# Fitting an antibody to a helical face of a Rickettsia protein

The surface this antibody covers is mostly helix. It runs from an aromatic patch, past a mix of greasy and charged side chains, to a polar stretch rich in asparagine and glutamate. It belongs to acyl-[acyl-carrier-protein]--UDP-N-acetylglucosamine O-acyltransferase from Rickettsia, though the sequence here may be just one domain.

Target: MSNIPKIDDYYYRFLQSILLKTLEQNKAAETYLLQQDFNSALNEIRNVNEQLEEYSSILSLLKVIKTHFSDKKIYN

Starting antibody Fv: VH: QVQLVQSGAEVVKPGASVKVSCKASGYTFTVYDMHWVRQAPGQGLEWIGSIMAVVDDINYAQKFQGRATLTVDTSISTAYMELSRLRSDDTAVYYCTRDSSGTSGRLDVWGKGTTVTVSS VL: DIVMTQTPLSLSVTPGQPASISCKSSQSLLRSNGKTYLSWYLQKPGQSPQSLIYKASNRASGVPDRFSGSGSGTDFTLKISRVEAEDVGVYYCGQGLQLPLTFGSGTKVEIK

The predicted pose of the binder on its target:
Amino acid sequence: MSNIPKIDDYYYRFLQSILLKTLEQNKAAETYLLQQDFNSALNEIRNVNEQLEEYSSILSLLKVIKTHFSDKKIYN
Amino acid sequence: QVQLVQSGAEVVKPGASVKVSCKASGYTFTVYDMHWVRQAPGQGLEWIGSIMAVVDDINYAQKFQGRATLTVDTSISTAYMELSRLRSDDTAVYYCTRDSSGTSGRLDVWGKGTTVTVSS
Amino acid sequence: DIVMTQTPLSLSVTPGQPASISCKSSQSLLRSNGKTYLSWYLQKPGQSPQSLIYKASNRASGVPDRFSGSGSGTDFTLKISRVEAEDVGVYYCGQGLQLPLTFGSGTKVEIK
Repeated sequence: MSNIPKIDDYYYRFLQSILLKTLEQNKAAETYLLQQDFNSALNEIRNVNEQLEEYSSILSLLKVIKTHFSDKKIYN
Repeated sequence: QVQLVQSGAEVVKPGASVKVSCKASGYTFTVYDMHWVRQAPGQGLEWIGSIMAVVDDINYAQKFQGRATLTVDTSISTAYMELSRLRSDDTAVYYCTRDSSGTSGRLDVWGKGTTVTVSS
Repeated sequence: DIVMTQTPLSLSVTPGQPASISCKSSQSLLRSNGKTYLSWYLQKPGQSPQSLIYKASNRASGVPDRFSGSGSGTDFTLKISRVEAEDVGVYYCGQGLQLPLTFGSGTKVEIK
């Protein structure tokens, strides 16, 4: 019921949505390549790169948060 | 093909509420954020709010907090914007628009708009 | 809120000539990831807006090469190298760095 469990679940769902979005964008890029629409294919791959950068950033943040609170819990 | 189809024009009286629908097709509805933007006659663009269906995260511009309500029905890939306690300066075209990259506000697909006229 | 200021408010251009539109933000649109969250939109007469440029300089799908975006920090420019009749409409810049999303007041481009 607290916001703390919702925060962890929030980021997990968000990370999963990023992966699903990249699958869709990769498929779109492939379709554009087959049509020789190189600008559109490039735009979709730029979207994928941005999503993966965001994924990595969020995952790194969660790793730091989990480690930090575990250390404080032990000593507090 | 990615498409956003909005409900038809509305004429309403001051003090009433309006609910605009936006049906999405051609993409996975739940993984892209939906934004709502309005445009008063002869004016520019004004952001109302956004909804992230995947995490139930809803944000409103301060001006609309308490009057606007954003919802989704994922079973029919449809987003809704409800605006209550309407006044004449709420007369505008209301757009739904898809955000292609989450928090970057890259609004890559727009509905054709729903004209809401608030008239005595 | 980030205030977006566009100039000029209107622009009358001879067909085939260049056009330039300025957009200034009240704070930097550069995020720590090195990316700049500035978009340009075109609203043709009677239509909804359409994406032209994102992240300051990337053309959206289907946008002709004559459109280019540049700038960094707080100062941004949209250029149309050769204005055509189909480019008539109102151009908006918008920032995507933070909520609420905010837009410039628009620049109306006409053919004279």

All structures and binding outcomes here are computed, not measured. Numbering runs sequentially along each chain, with no antibody numbering scheme. Binder residues carry VH or VL, and the rest belong to the target. Each round tests replacements on the best design so far, called the reference.

## The polar stretch and the VH loops

Round 1. VH S101, in CDR-H3, only grazes target K21, E50, Q51 and E54, while VL N58, in CDR-L2, rests against R46. What happens to binding with VH S101->D + VL N58->R?

Prediction: It improves, and this pair enters the reference. VL R58 lies along N43 and R46, hydrogen-bonds to N47 and forms a salt bridge with E50, which may outweigh having R46's positive charge nearby. VH D101 makes only light contact, but the effects of the two replacements cannot be separated here.

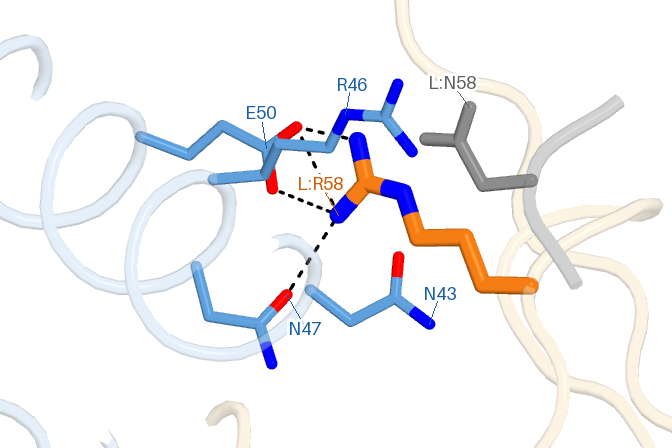
VL N58->R near target N43, R46, N47 and E50, with the old side chain gray, the new one orange and target residues blue. Here and below, any dashes link polar atoms that lie close in one sampled model; the discussion ignores those that don't recur across predictions.

Round 2. VH T28, in CDR-H1, hydrogen-bonds to target E24 through both backbone and side chain. VH D101 skims K21, Q25, N47 and Q51. Will VH T28->I + VH D101->N bind worse?

Prediction: Yes, far worse. The antibody cannot be placed reliably, so there are no new contacts to read. Losing the threonine hydroxyl, the aspartate charge or both could be responsible.

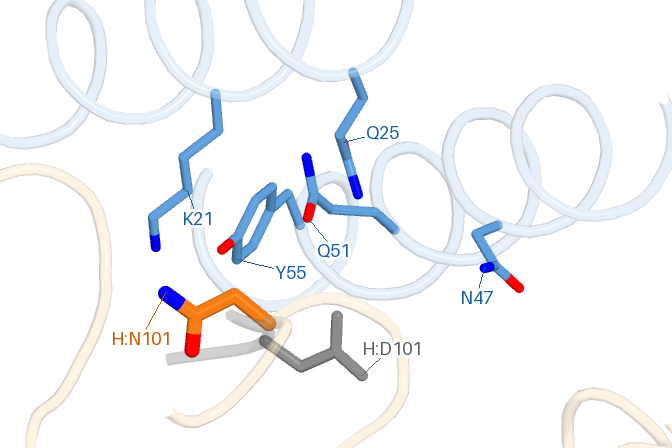
VH D101->N with target K21, Q25, N47, Q51 and Y55.

Round 3. In CDR-H1, VH Y27 brushes target E24, and VH V31 nestles against S17, L20 and K21. With VH Y27->L + VH V31->L, is the complex more or less stable?

Prediction: Much less stable. VH L31 keeps the same partners, and VH L27 has no lasting contact. So small a change in contacts does not explain the drop; perhaps the tyrosine ring supports the loop's shape.

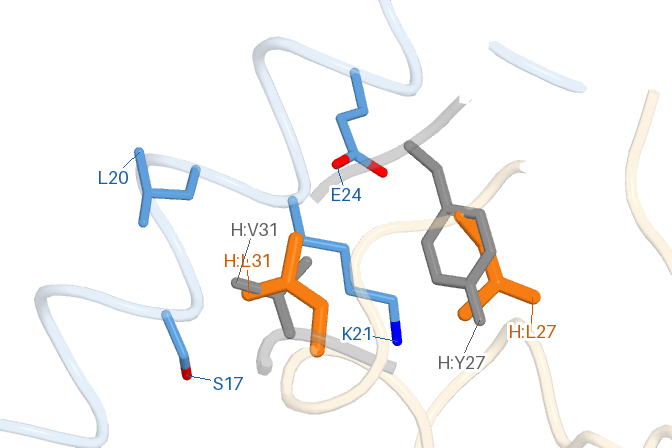
VH Y27->L + VH V31->L beside target S17, L20, K21 and E24.

Round 4. VH V31 sits against target S17, L20 and K21. VH V54, in CDR-H2, touches R13 and S17, and its backbone hydrogen-bonds to R13. How does VH V31->L + VH V54->I alter the interaction?

Prediction: It leaves it about the same, and the reference stays. VH L31 touches S17 and L20 and makes a backbone hydrogen bond to K21, while VH I54 retains only S17. Leucine seems tolerable at VH 31, which points to VH Y27->L as the likelier problem in round 3.

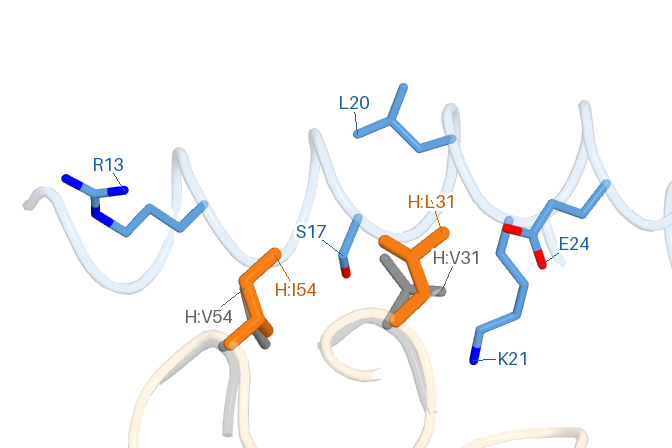
VH V31->L + VH V54->I with target R13, S17, L20, K21 and E24.

Round 5. VH V55 leans on the rings of target Y10 and F14, and VH S100 lightly touches K21, Q25 and Q51. What happens to binding with VH V55->I + VH S100->F?

Prediction: It gets much weaker, and no dependable binding arrangement emerges. A phenyl ring may be too bulky for the serine's place, though the isoleucine could also contribute.

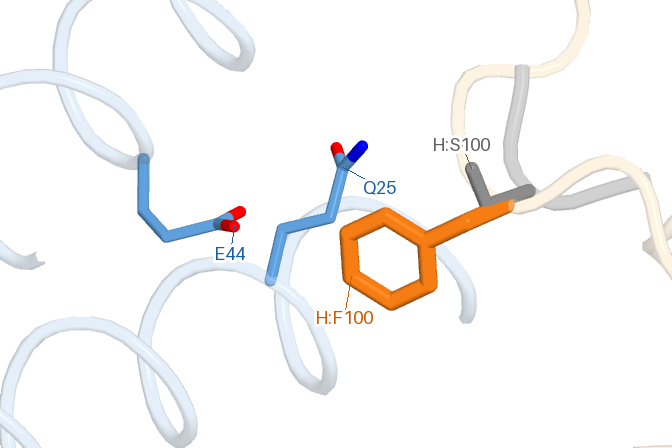
VH S100->F near target Q25 and E44.

## The target's aromatic side chains

Round 6. VL S61, in CDR-L2, rests against target Y32 and hydrogen-bonds to it. Is VL S61->Y going to bind worse?

Prediction: No, about equally, and the serine stays. The new ring touches target Y32 without the hydrogen bond, and VL Y54 gains packing against N47. These changes may simply cancel.

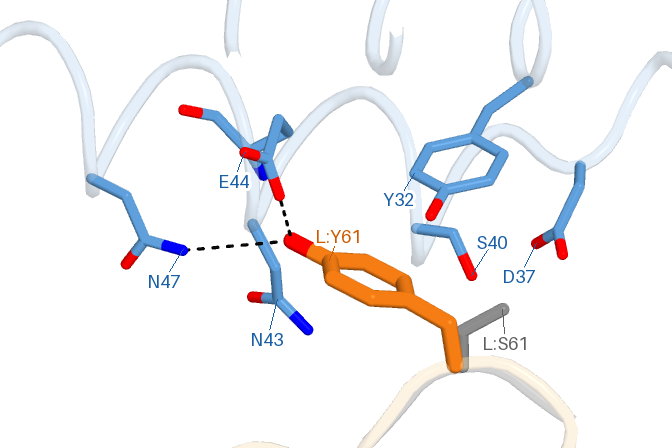
VL S61->Y among target Y32, D37, S40, N43, E44 and N47.

Round 7. VH V55 offers a small hydrophobic surface to target Y10 and F14. Would VH V55->E make the complex more or less stable?

Prediction: Less stable. The glutamate finds no consistent partner, and neighbouring VH V54 loses its hold on R13 and S17. A carboxylate probably prefers water to this aromatic patch, even with R13 close by.

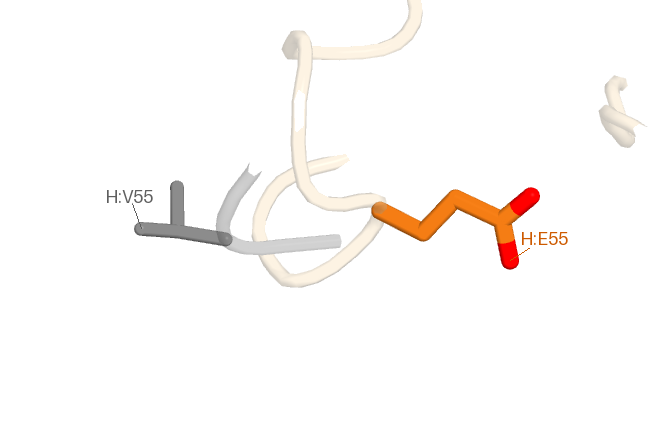
VH V55->E, with the old binder overlaid on the new pose and no target residue near enough to draw.

## Around CDR-H3 and CDR-L2

Round 8. VH G102 just reaches target K21, while VL R58 engages N43, R46, N47 and E50. How does VH G102->V + VL R58->S alter the interaction?

Prediction: It is greatly diminished, leaving no trustworthy structure of the complex. Serine lacks arginine's reach and charge, and valine may strain a turn that suits glycine. Either could account for the loss.

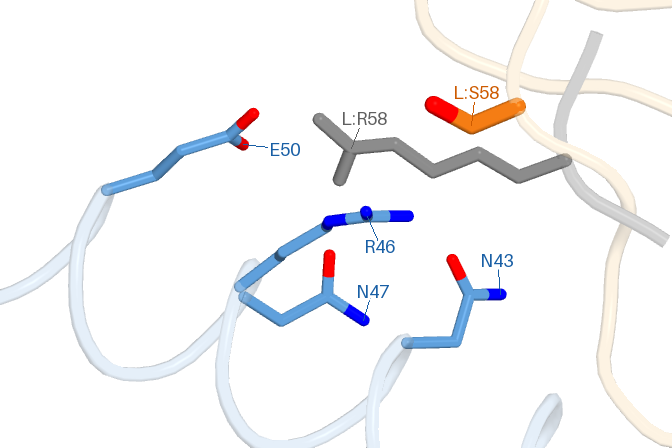
VL R58->S with target N43, R46, N47 and E50.

Round 9. VH M52 lies against target F14, and VL S61 touches and hydrogen-bonds to target Y32. What happens to binding with VH M52->S + VL S61->R?

Prediction: It gets weaker. VH S52 falls out of contact, VL R61 preserves the interactions with target Y32, and VL R58 stops packing against N43. Uncovering F14 is a plausible cost, but neither replacement is tested alone.

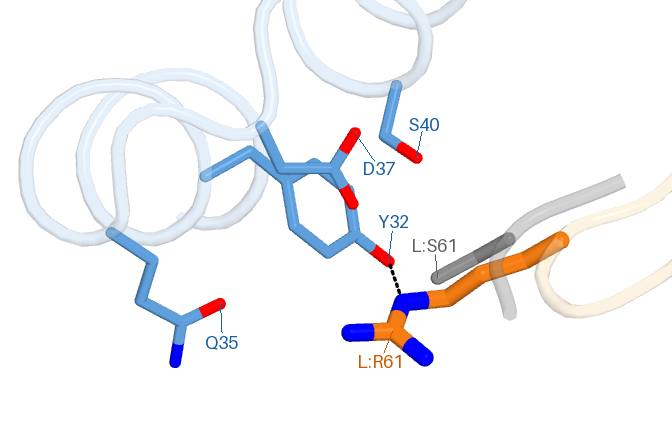
VL S61->R beside target Y32, Q35, D37 and S40.

Round 10. VH D101 makes only glancing contact with target K21, Q25, N47 and Q51. Will VH D101->G bind worse?

Prediction: Yes, worse. Glycine still grazes K21 and Q51. VH T103 and VL R31 gain polar contacts with E54, while VL S61 loses its hydrogen bond to target Y32. The contacts give no clear explanation; aspartate may complement K21's charge, or glycine may loosen the loop.

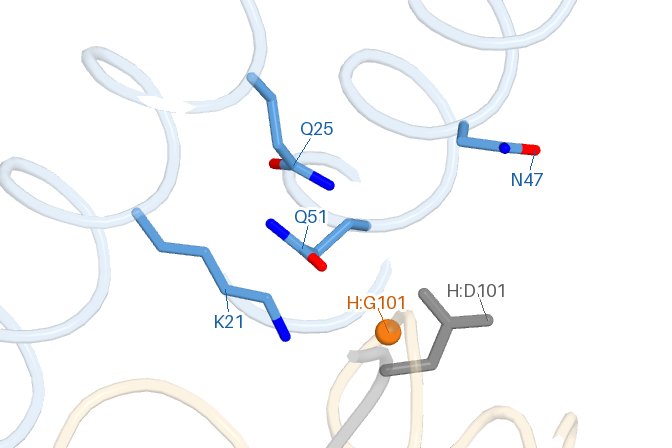
VH D101->G with target K21, Q25, N47 and Q51.

## Hydrogen-bond partners along the helices

Round 11. VH V54 presses on target R13 and S17, with a backbone hydrogen bond to R13. With VH V54->N, is the complex more or less stable?

Prediction: More stable, so this becomes the reference. The asparagine hydrogen-bonds to S17 and to the backbone of R13. VH V55 gains contact with R13 and VL K55 with E50, although VH M52 leaves F14. The amide likely satisfies polar groups that valine and isoleucine can only cover.

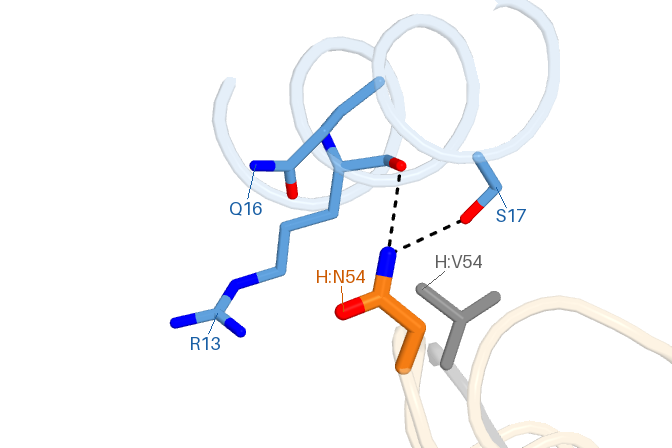
VH V54->N next to target R13, Q16 and S17.

Round 12. VH D101 now rests on target Q51, and the framework residue VL Y54 touches and hydrogen-bonds to N47. How does VH D101->T + VL Y54->H alter the interaction?

Prediction: It is diminished. VH T101 touches E54 and makes a backbone hydrogen bond to K21. VL H54 bonds to E50 instead of N47, while VL K35 loses its salt bridge to E50. Other residues gain bonds to target E54, but these apparently do not repay the disruption.

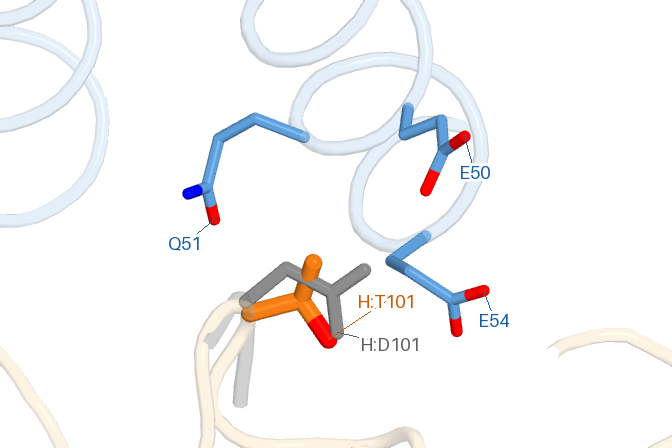
VH D101->T near target E50, Q51 and E54, with the old binder overlaid on the new pose.

Round 13. VH Y27 is in faint contact with target E24, and VL S61 hydrogen-bonds to target Y32. What happens to binding with VH Y27->N + VL S61->G?

Prediction: It gets weaker. VL G61 only skims target Y32 and S40, and VH N27 has no steady partner. VH T28 and VH Y32 also lose their hydrogen bonds to E24. That fits the idea that VH Y27 braces CDR-H1, though the glycine may share the cost.

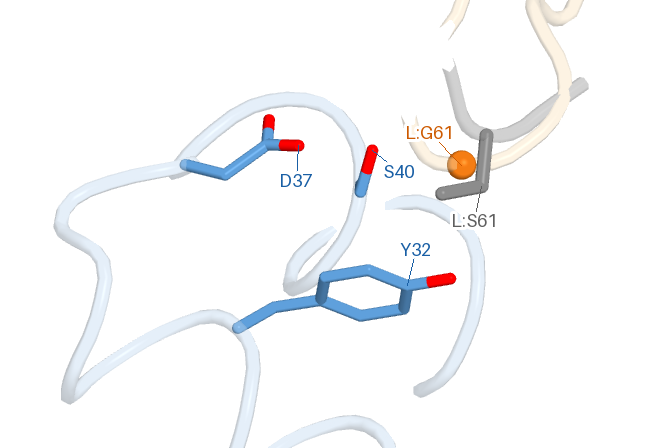
VL S61->G with target Y32, D37 and S40.

Round 14. VH S104 has no persistent target contact, while VL K35, in CDR-L1, lies against E50 in a salt bridge. Is VH S104->G + VL K35->N going to bind worse?

Prediction: No, better, and both replacements join the reference. VL N35 hydrogen-bonds to E50, and VH G104 stays out of contact. Elsewhere, VH N54 bonds to Q16, the VH S100 backbone bonds to Q25, and VH R106 forms a salt bridge with E44. The benefit may come from a subtle resettling of the interface, driven by either replacement or both.

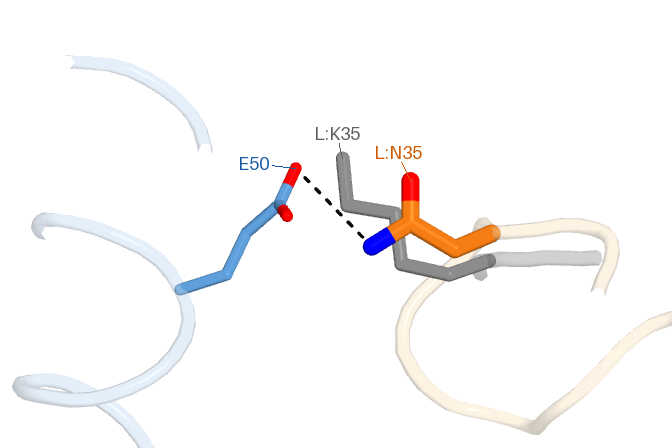
VL K35->N beside target E50.

Round 15. VH T28 holds target E24 through its backbone and hydroxyl. Would VH T28->R make the complex more or less stable?

Prediction: Less stable. Arginine keeps the backbone bond but lies against L20 without forming a salt bridge to E24. VL Y54 and VL K55 also lose contacts with N47. The short hydroxyl seems better placed for E24 than a long, positive side chain.

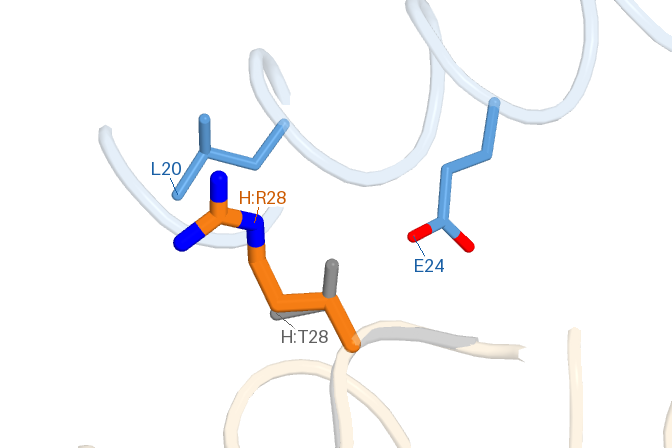
VH T28->R with target L20 and E24.

Round 16. VH N54 hydrogen-bonds to target Q16, S17 and the R13 backbone. How does VH N54->Q alter the interaction?

Prediction: It is essentially unaltered, and asparagine stays. Glutamine keeps the bonds to R13 and Q16, trading the S17 bond for packing against R13 and S17. Either amide appears to suit this site.

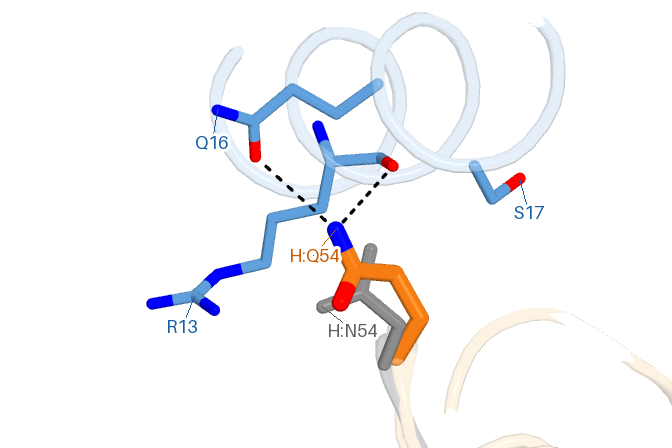
VH N54->Q near target R13, Q16 and S17.

Round 17. VL R58 stretches across target N43 and R46 to bond with N47 and E50. What happens to binding with VL R58->Y?

Prediction: It gets weaker. Tyrosine retains only the packing against R46. VL Y37 takes over from VL N35 in bonding to E50, and VH D101 ends up near that same negative charge. Arginine's polar contacts seem worth more than relief from its repulsion with R46.

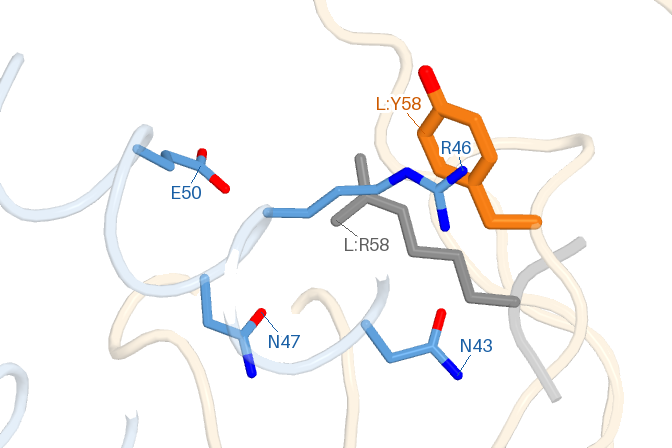
VL R58->Y among target N43, R46, N47 and E50.

Round 18. VH V31 fits against target S17, L20 and K21, and VH D101 brushes K21 and Q51. Will VH V31->I + VH D101->T bind worse?

Prediction: Yes, far worse. Both positions keep their partners, and VH I31 adds a backbone bond to K21, but the antibody shifts. It gains contacts at Y10 and F14 while losing bonds to Q16, Q25 and E44. The extra bulk, the missing charge or both may cause the move.

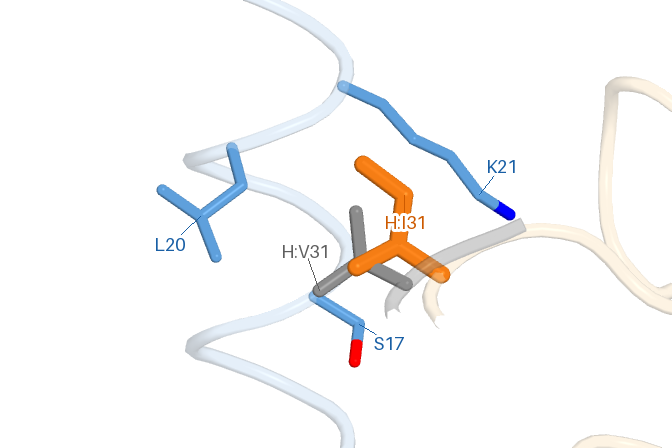
VH V31->I with target S17, L20 and K21.

## The whole interface

The best design is the reference from round 14, carrying VH V54->N + VH S101->D + VH S104->G + VL K35->N + VL N58->R. It is predicted to bind far better than the start, with moderate confidence in the modelled interface.

Final design: VH: QVQLVQSGAEVVKPGASVKVSCKASGYTFTVYDMHWVRQAPGQGLEWIGSIMANVDDINYAQKFQGRATLTVDTSISTAYMELSRLRSDDTAVYYCTRDSDGTGGRLDVWGKGTTVTVSS VL: DIVMTQTPLSLSVTPGQPASISCKSSQSLLRSNGNTYLSWYLQKPGQSPQSLIYKASRRASGVPDRFSGSGSGTDFTLKISRVEAEDVGVYYCGQGLQLPLTFGSGTKVEIK

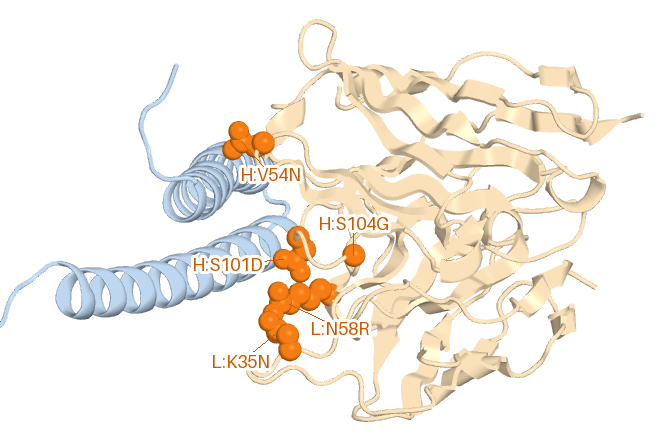
The whole final complex, with the target pale blue, the binder pale orange and side chains that differ from the start as orange spheres.

Along the target's first helix, the predictions favor a small hydrophobic residue at VH 55 for Y10 and F14, and an amide at VH 54 for R13, Q16 and S17. Valine at VH 31 covers L20 and its neighbours, with leucine apparently tolerated. VH T28 and VH Y32 supply hydroxyls to E24, probably supported by VH Y27.

On the polar stretch, they favor arginine at VL 58, joined by VL Y54, VL K55 and VL N35 around N47 and E50. Serine or tyrosine serves at VL 61 against target Y32. In CDR-H3, VH R106 pairs with E44, and VH D101 looks worth keeping despite its light contact, since every variant that replaces it fares worse.

The predictions disfavor glutamate at VH 55, arginine at VH 28 and tyrosine at VL 58. Added bulk at VH 100 or VH 102 and loss of the VH Y27 ring also look risky, though that evidence comes only from paired replacements.